Two arginines and a glutamate, set among exposed aliphatic side chains and loop backbone, with a third arginine nearby, posed a mixed chemical problem: a binder had to satisfy charges and hydrogen bonds while covering nonpolar surface. This site lay on subunit IIB of a PTS glucose/sucrose transporter from Actinomycetes, and the binder was an antibody Fv.

Target sequence: MTTAQPAPPYPGDKYQATAAVLRDLLGGSGNITALEHCVTRLRLSLTERSLVNDTALRDHPAVLGVLERDTFQIIVGPAAVAPLTAALRHLLGPDADS

Starting design: VH: QVQLQESGPGLVKPSETLSLTCTVSGFSISGEDWHWVRQAPGKGLEWLGVITDDGETFYNTPFTSRLTISVDTSKNQFSLKLSSVTAADTAVYYCARSGITYFDHWGQGTLVTVSS VL: EIVLTQSPDFQSVTPKEKVTITCRASQSVLNYLHWYQQKPDQSPKLLIKHATQSVSGIPSRFSGSGSGTDFTLTINSLEAEDAATYYCQQTYSESMTFGQGTKLEIK

A model of the two together, with the target as the first chain:
Amino acid sequence: MTTAQPAPPYPGDKYQATAAVLRDLLGGSGNITALEHCVTRLRLSLTERSLVNDTALRDHPAVLGVLERDTFQIIVGPAAVAPLTAALRHLLGPDADS
Amino acid sequence: QVQLQESGPGLVKPSETLSLTCTVSGFSISGEDWHWVRQAPGKGLEWLGVITDDGETFYNTPFTSRLTISVDTSKNQFSLKLSSVTAADTAVYYCARSGITYFDHWGQGTLVTVSS
Amino acid sequence: EIVLTQSPDFQSVTPKEKVTITCRASQSVLNYLHWYQQKPDQSPKLLIKHATQSVSGIPSRFSGSGSGTDFTLTINSLEAEDAATYYCQQTYSESMTFGQGTKLEIK
Repeated sequence: MTTAQPAPPYPGDKYQATAAVLRDLLGGSGNITALEHCVTRLRLSLTERSLVNDTALRDHPAVLGVLERDTFQIIVGPAAVAPLTAALRHLLGPDADS
Repeated sequence: QVQLQESGPGLVKPSETLSLTCTVSGFSISGEDWHWVRQAPGKGLEWLGVITDDGETFYNTPFTSRLTISVDTSKNQFSLKLSSVTAADTAVYYCARSGITYFDHWGQGTLVTVSS
Repeated sequence: EIVLTQSPDFQSVTPKEKVTITCRASQSVLNYLHWYQQKPDQSPKLLIKHATQSVSGIPSRFSGSGSGTDFTLTINSLEAEDAATYYCQQTYSESMTFGQGTKLEIK
């Protein structure tokens, strides 16, 4: 098994709680098969779209919008996207990067 | 190859609006993040803001009241307007693309001078 | 606001020598620290991404190290064409701050 990139260092407790909530709203760790980001968005691959709690996700204070294109995308803005991705990767482990 | 080119007036009078367009070629503007950065003569680089192809914008705090960034996906262009300019806004203006978060493609830059 | 402080501001260097440039962030930026080279009258060019990762088309004499708050760009055997200003950039927060720059000149 190889990974495309090493996981970024964990950013601490500030984003840990938010990442755990988002993971659960997205259907849990087993539902997330890939996690990347751009400057403004989390970009996720999901196994089963129907496991997403759409209402709770869109209502979460960290979520500025949700877009569905090639990937499932959550707009969190440039202030949060990097540390939140790091926290999510920490919770999901290395398999989410493949 | 991805190429970015800034265009617009090189001279703007104080209190007027600075307006620039970045034309993207060799790559679709859709699905990427597009930035404006400036550099005052002899100074460092200053990030101004970012736009997504669907029009979401995020501006550097000092510019939130004066800066508007817009995108036209049909022309593969994005634009900057900076209102109420002063001599402090004299700079080379760059457009740039970000991949993950680093800026992997930059325009050539265009000097805008704010002068009476 | 995250402040990036580069050291030195200026260095006069001899070809074939090893050169190091440091960047210190006022708070952790994890590995969201990138290095750019800017020659006079040119746009910046990406050298190193995510603190340590190489960029296609960039000579192997350029390398990066560090994480968190302390980062280093190394030019292992300086060539005359490396005379330029070097910037670090953090992309961890929305402001996307650049360091003040380090100018290298050839002796």

Nothing was measured experimentally; all structures and binding effects were computational predictions. Each design was compared with the best so far, called the working design. Binder residues are labelled heavy or light and numbered sequentially along each chain.

## Design 1

Heavy Thr101Phe with light Tyr32Ala made a far poorer predicted binder than the starting design. Light Tyr32 had hydrogen-bonded to target His37 and packed against it and Ala82, whereas heavy Thr101 only grazed target His37 through Val39. The variant could not be placed reliably. Losing the tyrosine ring plausibly hurt, though the added phenylalanine may also have mattered.

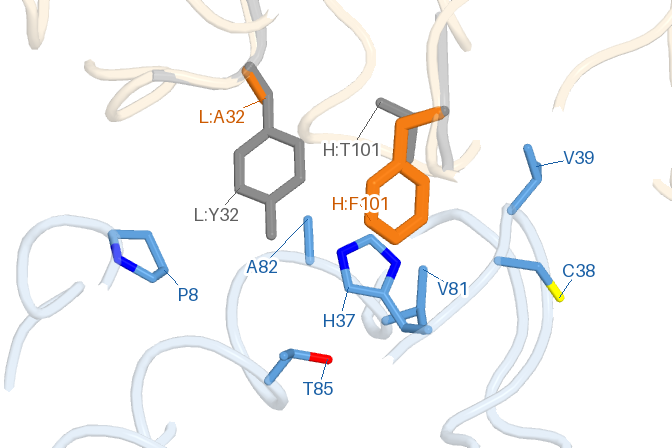
Heavy Thr101Phe and light Tyr32Ala overlaid on the earlier pose near target His37, Val39 and Ala82, with old side chains gray, new ones orange and target residues blue. These views use one predicted model apiece and draw its polar contacts as dashes; a bond that most other predictions lack is treated as absent in the text.

## Design 2

With heavy Thr52Leu and light Leu30Gly, the predicted interface was worse. Heavy Thr52 had rested against target Thr40 and Arg41, while light Leu30 skimmed target Ala86. No dependable pose emerged to show which change mattered.

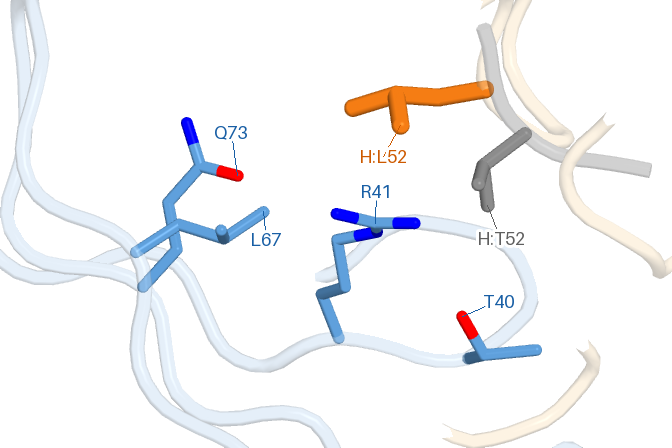
Heavy Thr52Leu near target Thr40, Arg41 and Leu67.

## Design 3

Heavy Asp33Lys, heavy Thr101Arg and light Tyr92His severely impaired predicted binding. Heavy Asp33 had hydrogen-bonded to the backbone of target Val39, with heavy Thr101 nearby, and light Tyr92 had covered target Ala82 and Pro83. The new geometry was uncertain, but adding positive charges near target arginines was plausibly unfavorable.

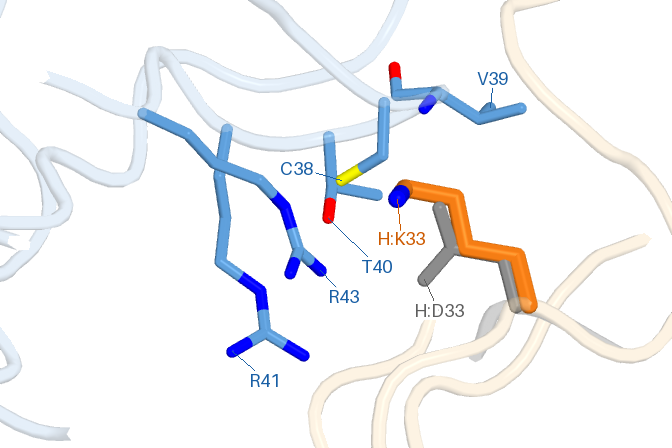
Heavy Asp33Lys overlaid on the earlier pose near target Val39, Arg41 and Arg43.

## Design 4

For heavy Asp33Asn, heavy Ile100Val and light Tyr32Ala, binding was expected to fall sharply. Both heavy positions had hydrogen-bonded to the backbone of target Val39, and light Tyr32 to target His37. Although the heavy substitutions looked conservative, the set removed both a charge and an aromatic ring, and yielded no trustworthy pose.

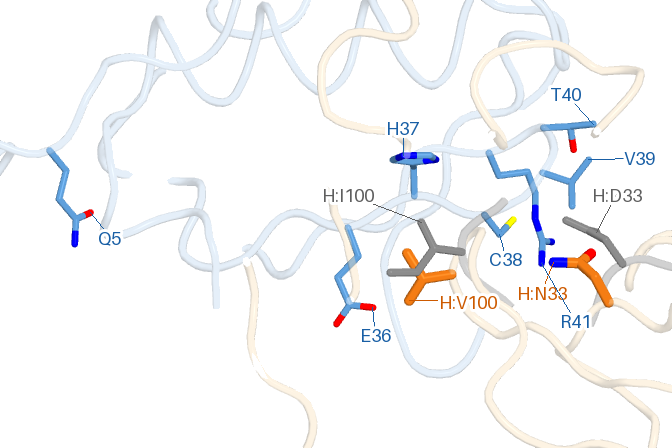
Heavy Asp33Asn and Ile100Val near target His37, Val39 and Arg41.

## Design 5

Once heavy Asp33Lys and Ile100Thr were made, the modelled interaction was badly undermined. Both residues that had held the backbone of target Val39 were replaced, and the new contacts could not be established. Heavy Ile100 had bonded through its main chain, which threonine shares, so the charge reversal was the more obvious suspect.

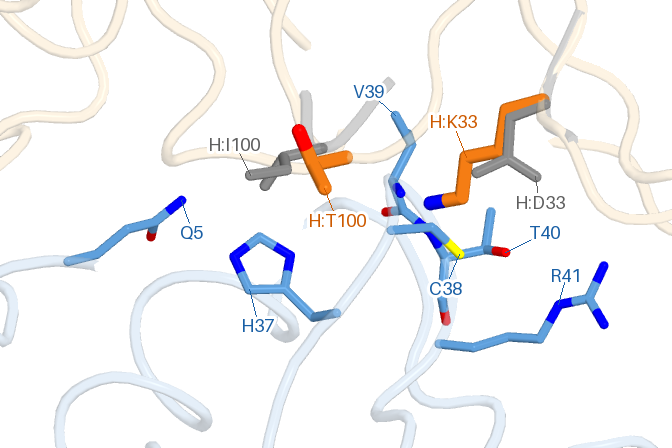
Heavy Asp33Lys and Ile100Thr overlaid on the earlier pose near target Val39, Thr40 and Arg41.

## Design 6

The heavy Asp33Asn, light Asn31Met variant was a far weaker predicted binder, with no reliable placement. Light Asn31 had made no lasting target contact, whereas heavy Asp33 had held target Val39. Asparagine keeps aspartate's shape without its charge, so the result suggested, without isolating it, a need for the carboxylate.

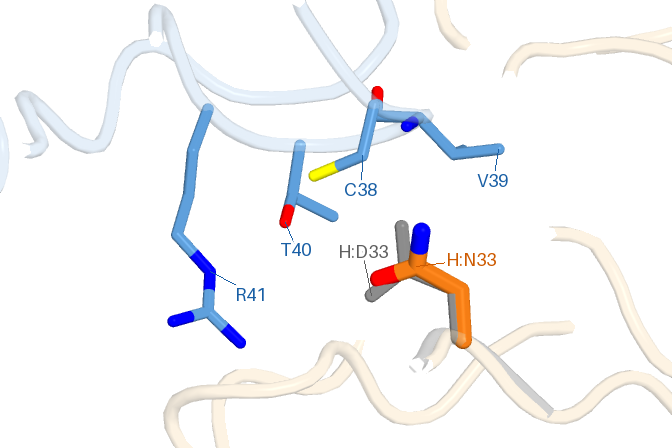
Heavy Asp33Asn overlaid on the earlier pose near target Val39, Thr40 and Arg41.

## Design 7

Heavy Thr52Tyr and Asp54Trp made a much poorer predicted binder. Heavy Thr52 had packed against target Thr40 and Arg41, and heavy Asp54 had brushed target Arg41, Leu67 and Arg69. Two large rings may have crowded this patch, though no convincing pose was available to confirm it.

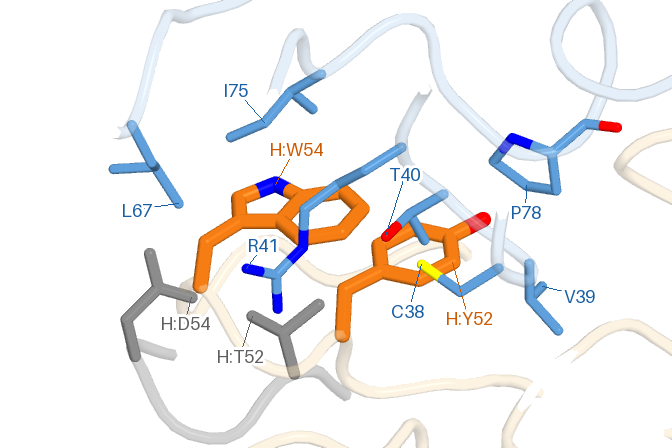
Heavy Thr52Tyr and Asp54Trp overlaid on the earlier pose near target Thr40, Arg41 and Leu67.

## Design 8

With light Asn31Ile and Ser93Gly, the predicted interface was far better, and this became the working design. Before and after, light position 31 lacked a steady contact and light position 93 only grazed target Pro78 and Ala79. These contacts did not explain the gain; glycine may have let CDR-L3 settle differently.

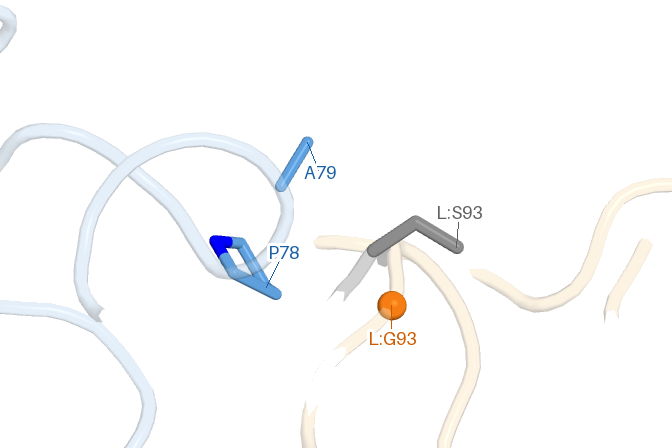
Light Ser93Gly near target Pro78 and Ala79.

## Design 9

Heavy His35Trp and light Glu94Trp greatly impaired predicted binding relative to the new working design. Heavy His35 had packed against target Val39, and light Glu94 against target Ala79. Tryptophan may have been too bulky at either site, but the variant's position remained unresolved.

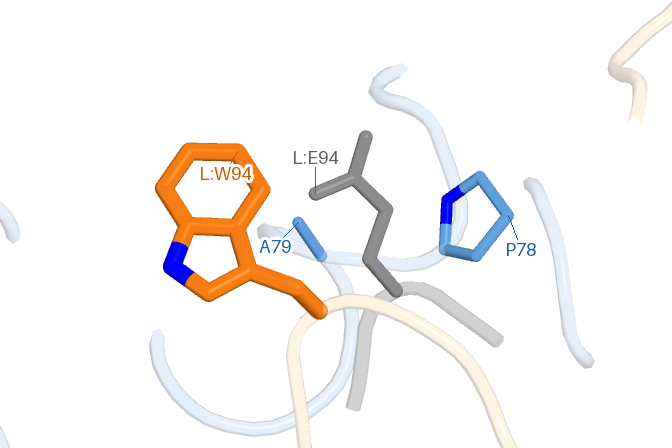
Light Glu94Trp overlaid on the earlier pose near target Pro78 and Ala79.

## Design 10

For heavy Ile100Lys and light Glu94Ile, binding was expected to drop steeply. The lysine gained a salt bridge to target Glu36 but lost the backbone bond to target Val39, while light position 94 shifted from target Ala79 to Pro78. Elsewhere, heavy Glu32 traded its backbone bond with target Arg41 for a salt bridge to Arg43, and heavy Asp33 let go of target Thr40. New ion pairs apparently did not repay the lost hydrogen bonds.

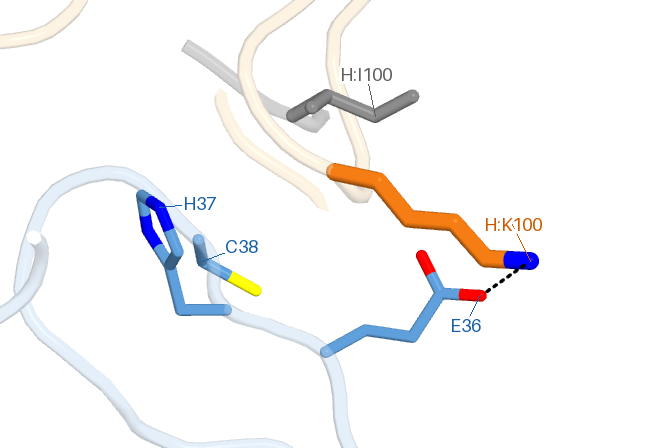
Heavy Ile100Lys near target Glu36, His37 and Cys38.

## Design 11

Once heavy Thr52Leu and Asp54Ser were made, the modelled interaction weakened. Leucine kept the contacts with target Thr40 and Arg41 and reached Ile75, while serine still touched target Leu67. However, heavy Asp53 lost its salt bridge to target Arg41, and heavy Glu56 its packing against target Ile75. The extra contact may have come at the neighbors' expense.

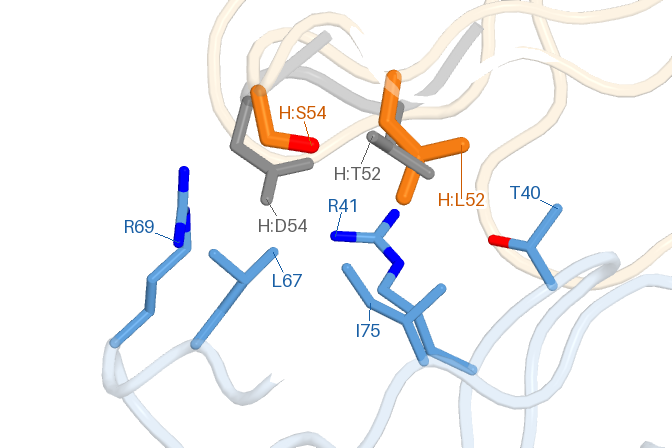
Heavy Thr52Leu and Asp54Ser near target Arg41, Leu67 and Ile75.

## Design 12

The heavy Glu32Tyr, Thr52Leu and Ile100Asp variant was a far weaker predicted binder. The original residues had engaged target Val39 through Arg41 by backbone bonds and packing; their replacements could not be placed with confidence. Repulsion between the new aspartate and target Glu36 was one possible cause.

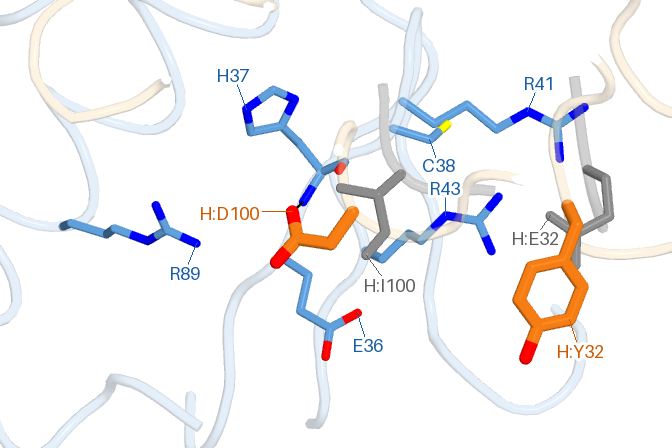
Heavy Ile100Asp and Glu32Tyr near target Glu36, Arg41 and Arg43.

## Design 13

Heavy Glu56Ile and light Ile31Asn made a far better predicted binder, which became the working design. Heavy position 56 still packed against target Ile75, but now matched hydrocarbon with hydrocarbon, plausibly avoiding the cost of partly burying a charge. Light position 31 returned to asparagine, still without a steady contact, so only light Gly93 survived from design 8.

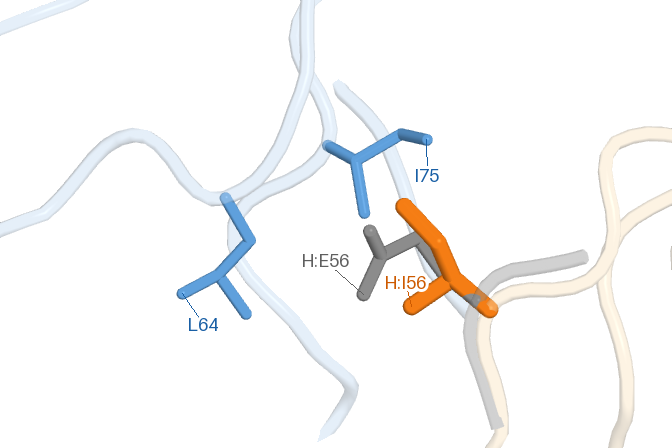
Heavy Glu56Ile near target Leu64 and Ile75.

## Design 14

With heavy Glu32Gln, heavy Ile100Met and light Leu30Met, the predicted interface was better, and all three were carried forward. Glutamine kept the backbone bond to target Arg41. Heavy Met100 gave up the bond to target Val39 and merely brushed Glu36 through Val39, while light position 30 remained without a stable contact. Heavy Ser30 gained a hydrogen bond to target Arg69, but heavy Asp33 and Thr101 lost contacts with target Val39. This mixed exchange did not clearly explain the improvement.

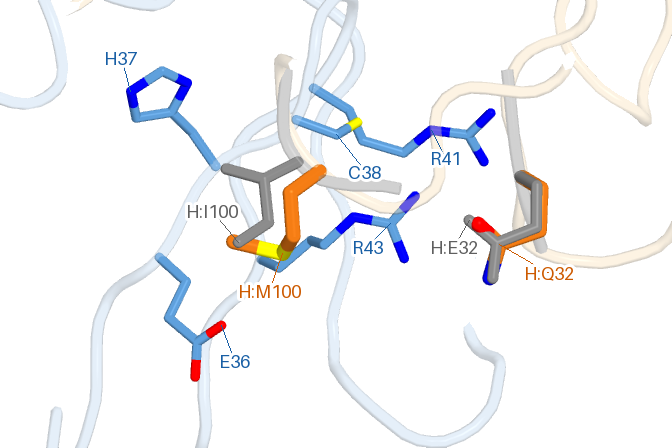
Heavy Ile100Met and Glu32Gln near target Glu36, His37 and Arg41.

## Design 15

Heavy Asp33Ala, heavy Ile56Thr and light Tyr92Asn severely impaired predicted binding. In the working design, heavy Asp33 hydrogen-bonded to target Thr40 and formed a salt bridge with Arg41, heavy Ile56 covered target Leu64 and Ile75, and light Tyr92 lay against target Ala82 and Pro83. No credible pose remained, probably because charge pairing and nonpolar packing were stripped together.

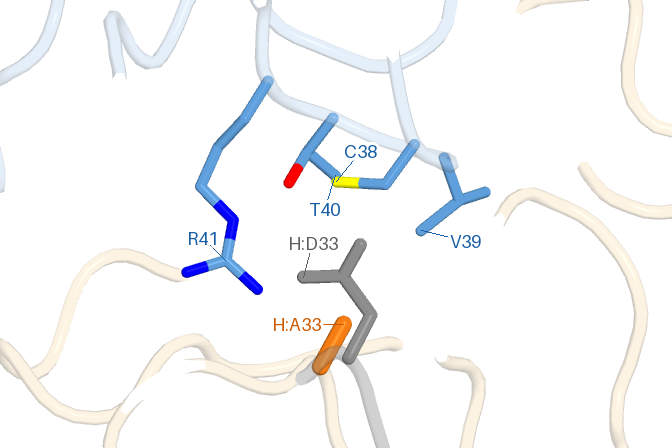
Heavy Asp33Ala near target Val39, Thr40 and Arg41.

## Design 16

For heavy Thr52Leu, heavy Met100Gly and light Met30Ser, binding was expected to fall sharply. Leucine touched target Thr40, Arg41 and Ile75 as threonine had, glycine still skimmed target His37 through Val39, and light position 30 stayed unengaged. However, heavy Asp33 lost its bond to the backbone of target Thr40 while gaining packing against Val39, and heavy His35 and Val50 lost their packing on that loop. The damage therefore seemed indirect.

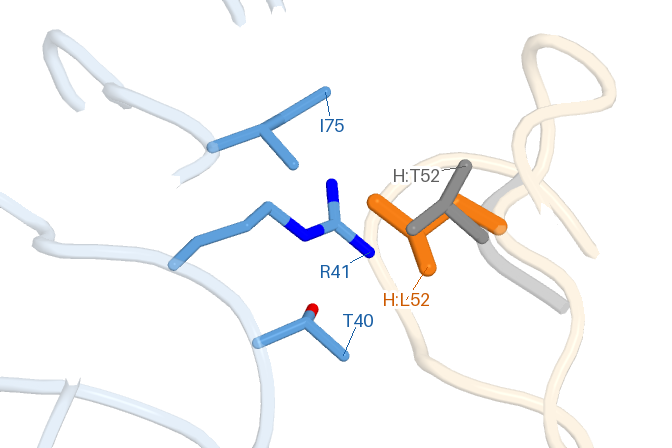
Heavy Thr52Leu near target Thr40, Arg41 and Ile75.

## What the predictions favored

Design 14 was the best overall, predicted to bind far better than the start. It carried heavy Glu32Gln, Glu56Ile and Ile100Met, with light Leu30Met and Ser93Gly.

Final sequence: VH: QVQLQESGPGLVKPSETLSLTCTVSGFSISGQDWHWVRQAPGKGLEWLGVITDDGITFYNTPFTSRLTISVDTSKNQFSLKLSSVTAADTAVYYCARSGMTYFDHWGQGTLVTVSS VL: EIVLTQSPDFQSVTPKEKVTITCRASQSVMNYLHWYQQKPDQSPKLLIKHATQSVSGIPSRFSGSGSGTDFTLTINSLEAEDAATYYCQQTYGESMTFGQGTKLEIK

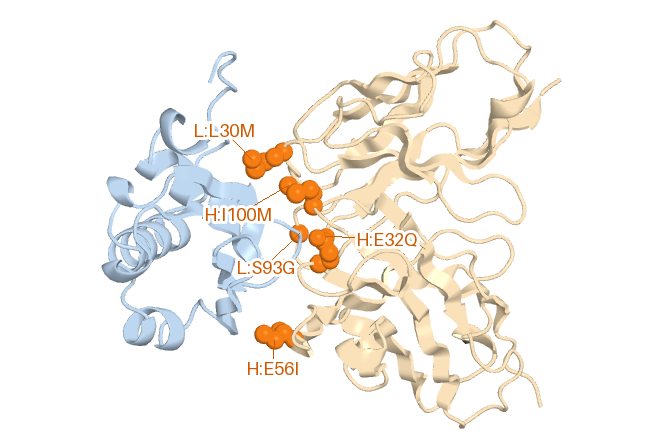
The final complex, with the target pale blue, the binder pale orange and side chains differing from the start as orange spheres.

Because substitutions always came in groups, preferences at single positions remained inferences. The predictions favored carboxylates at heavy 33 and 53 facing target Arg41, with heavy 53 also reaching target Arg69, and backbone hydrogen bonds from heavy 31 and 32 to target Arg43 and Arg41. The nonpolar patch at target Leu64 and Ile75 suited isoleucine at heavy 56, beside the ring of heavy Phe58. Light Tyr32 and Tyr92 supplied aromatic cover for target His37, Ala82 and Pro83, while heavy His35 and the compact heavy Thr52 fitted against target Val39 and Thr40. Glycine at light 93 and methionine at heavy 100 accompanied gains despite little direct contact.

The predictions disfavored designs that removed the charge at heavy 33, enlarged heavy 35 or 52, replaced either of those light tyrosines, or put a charged or smaller residue at heavy 100. They favored keeping the polar network around target Thr40 and Arg41 intact while matching the neighboring nonpolar surface with hydrocarbon.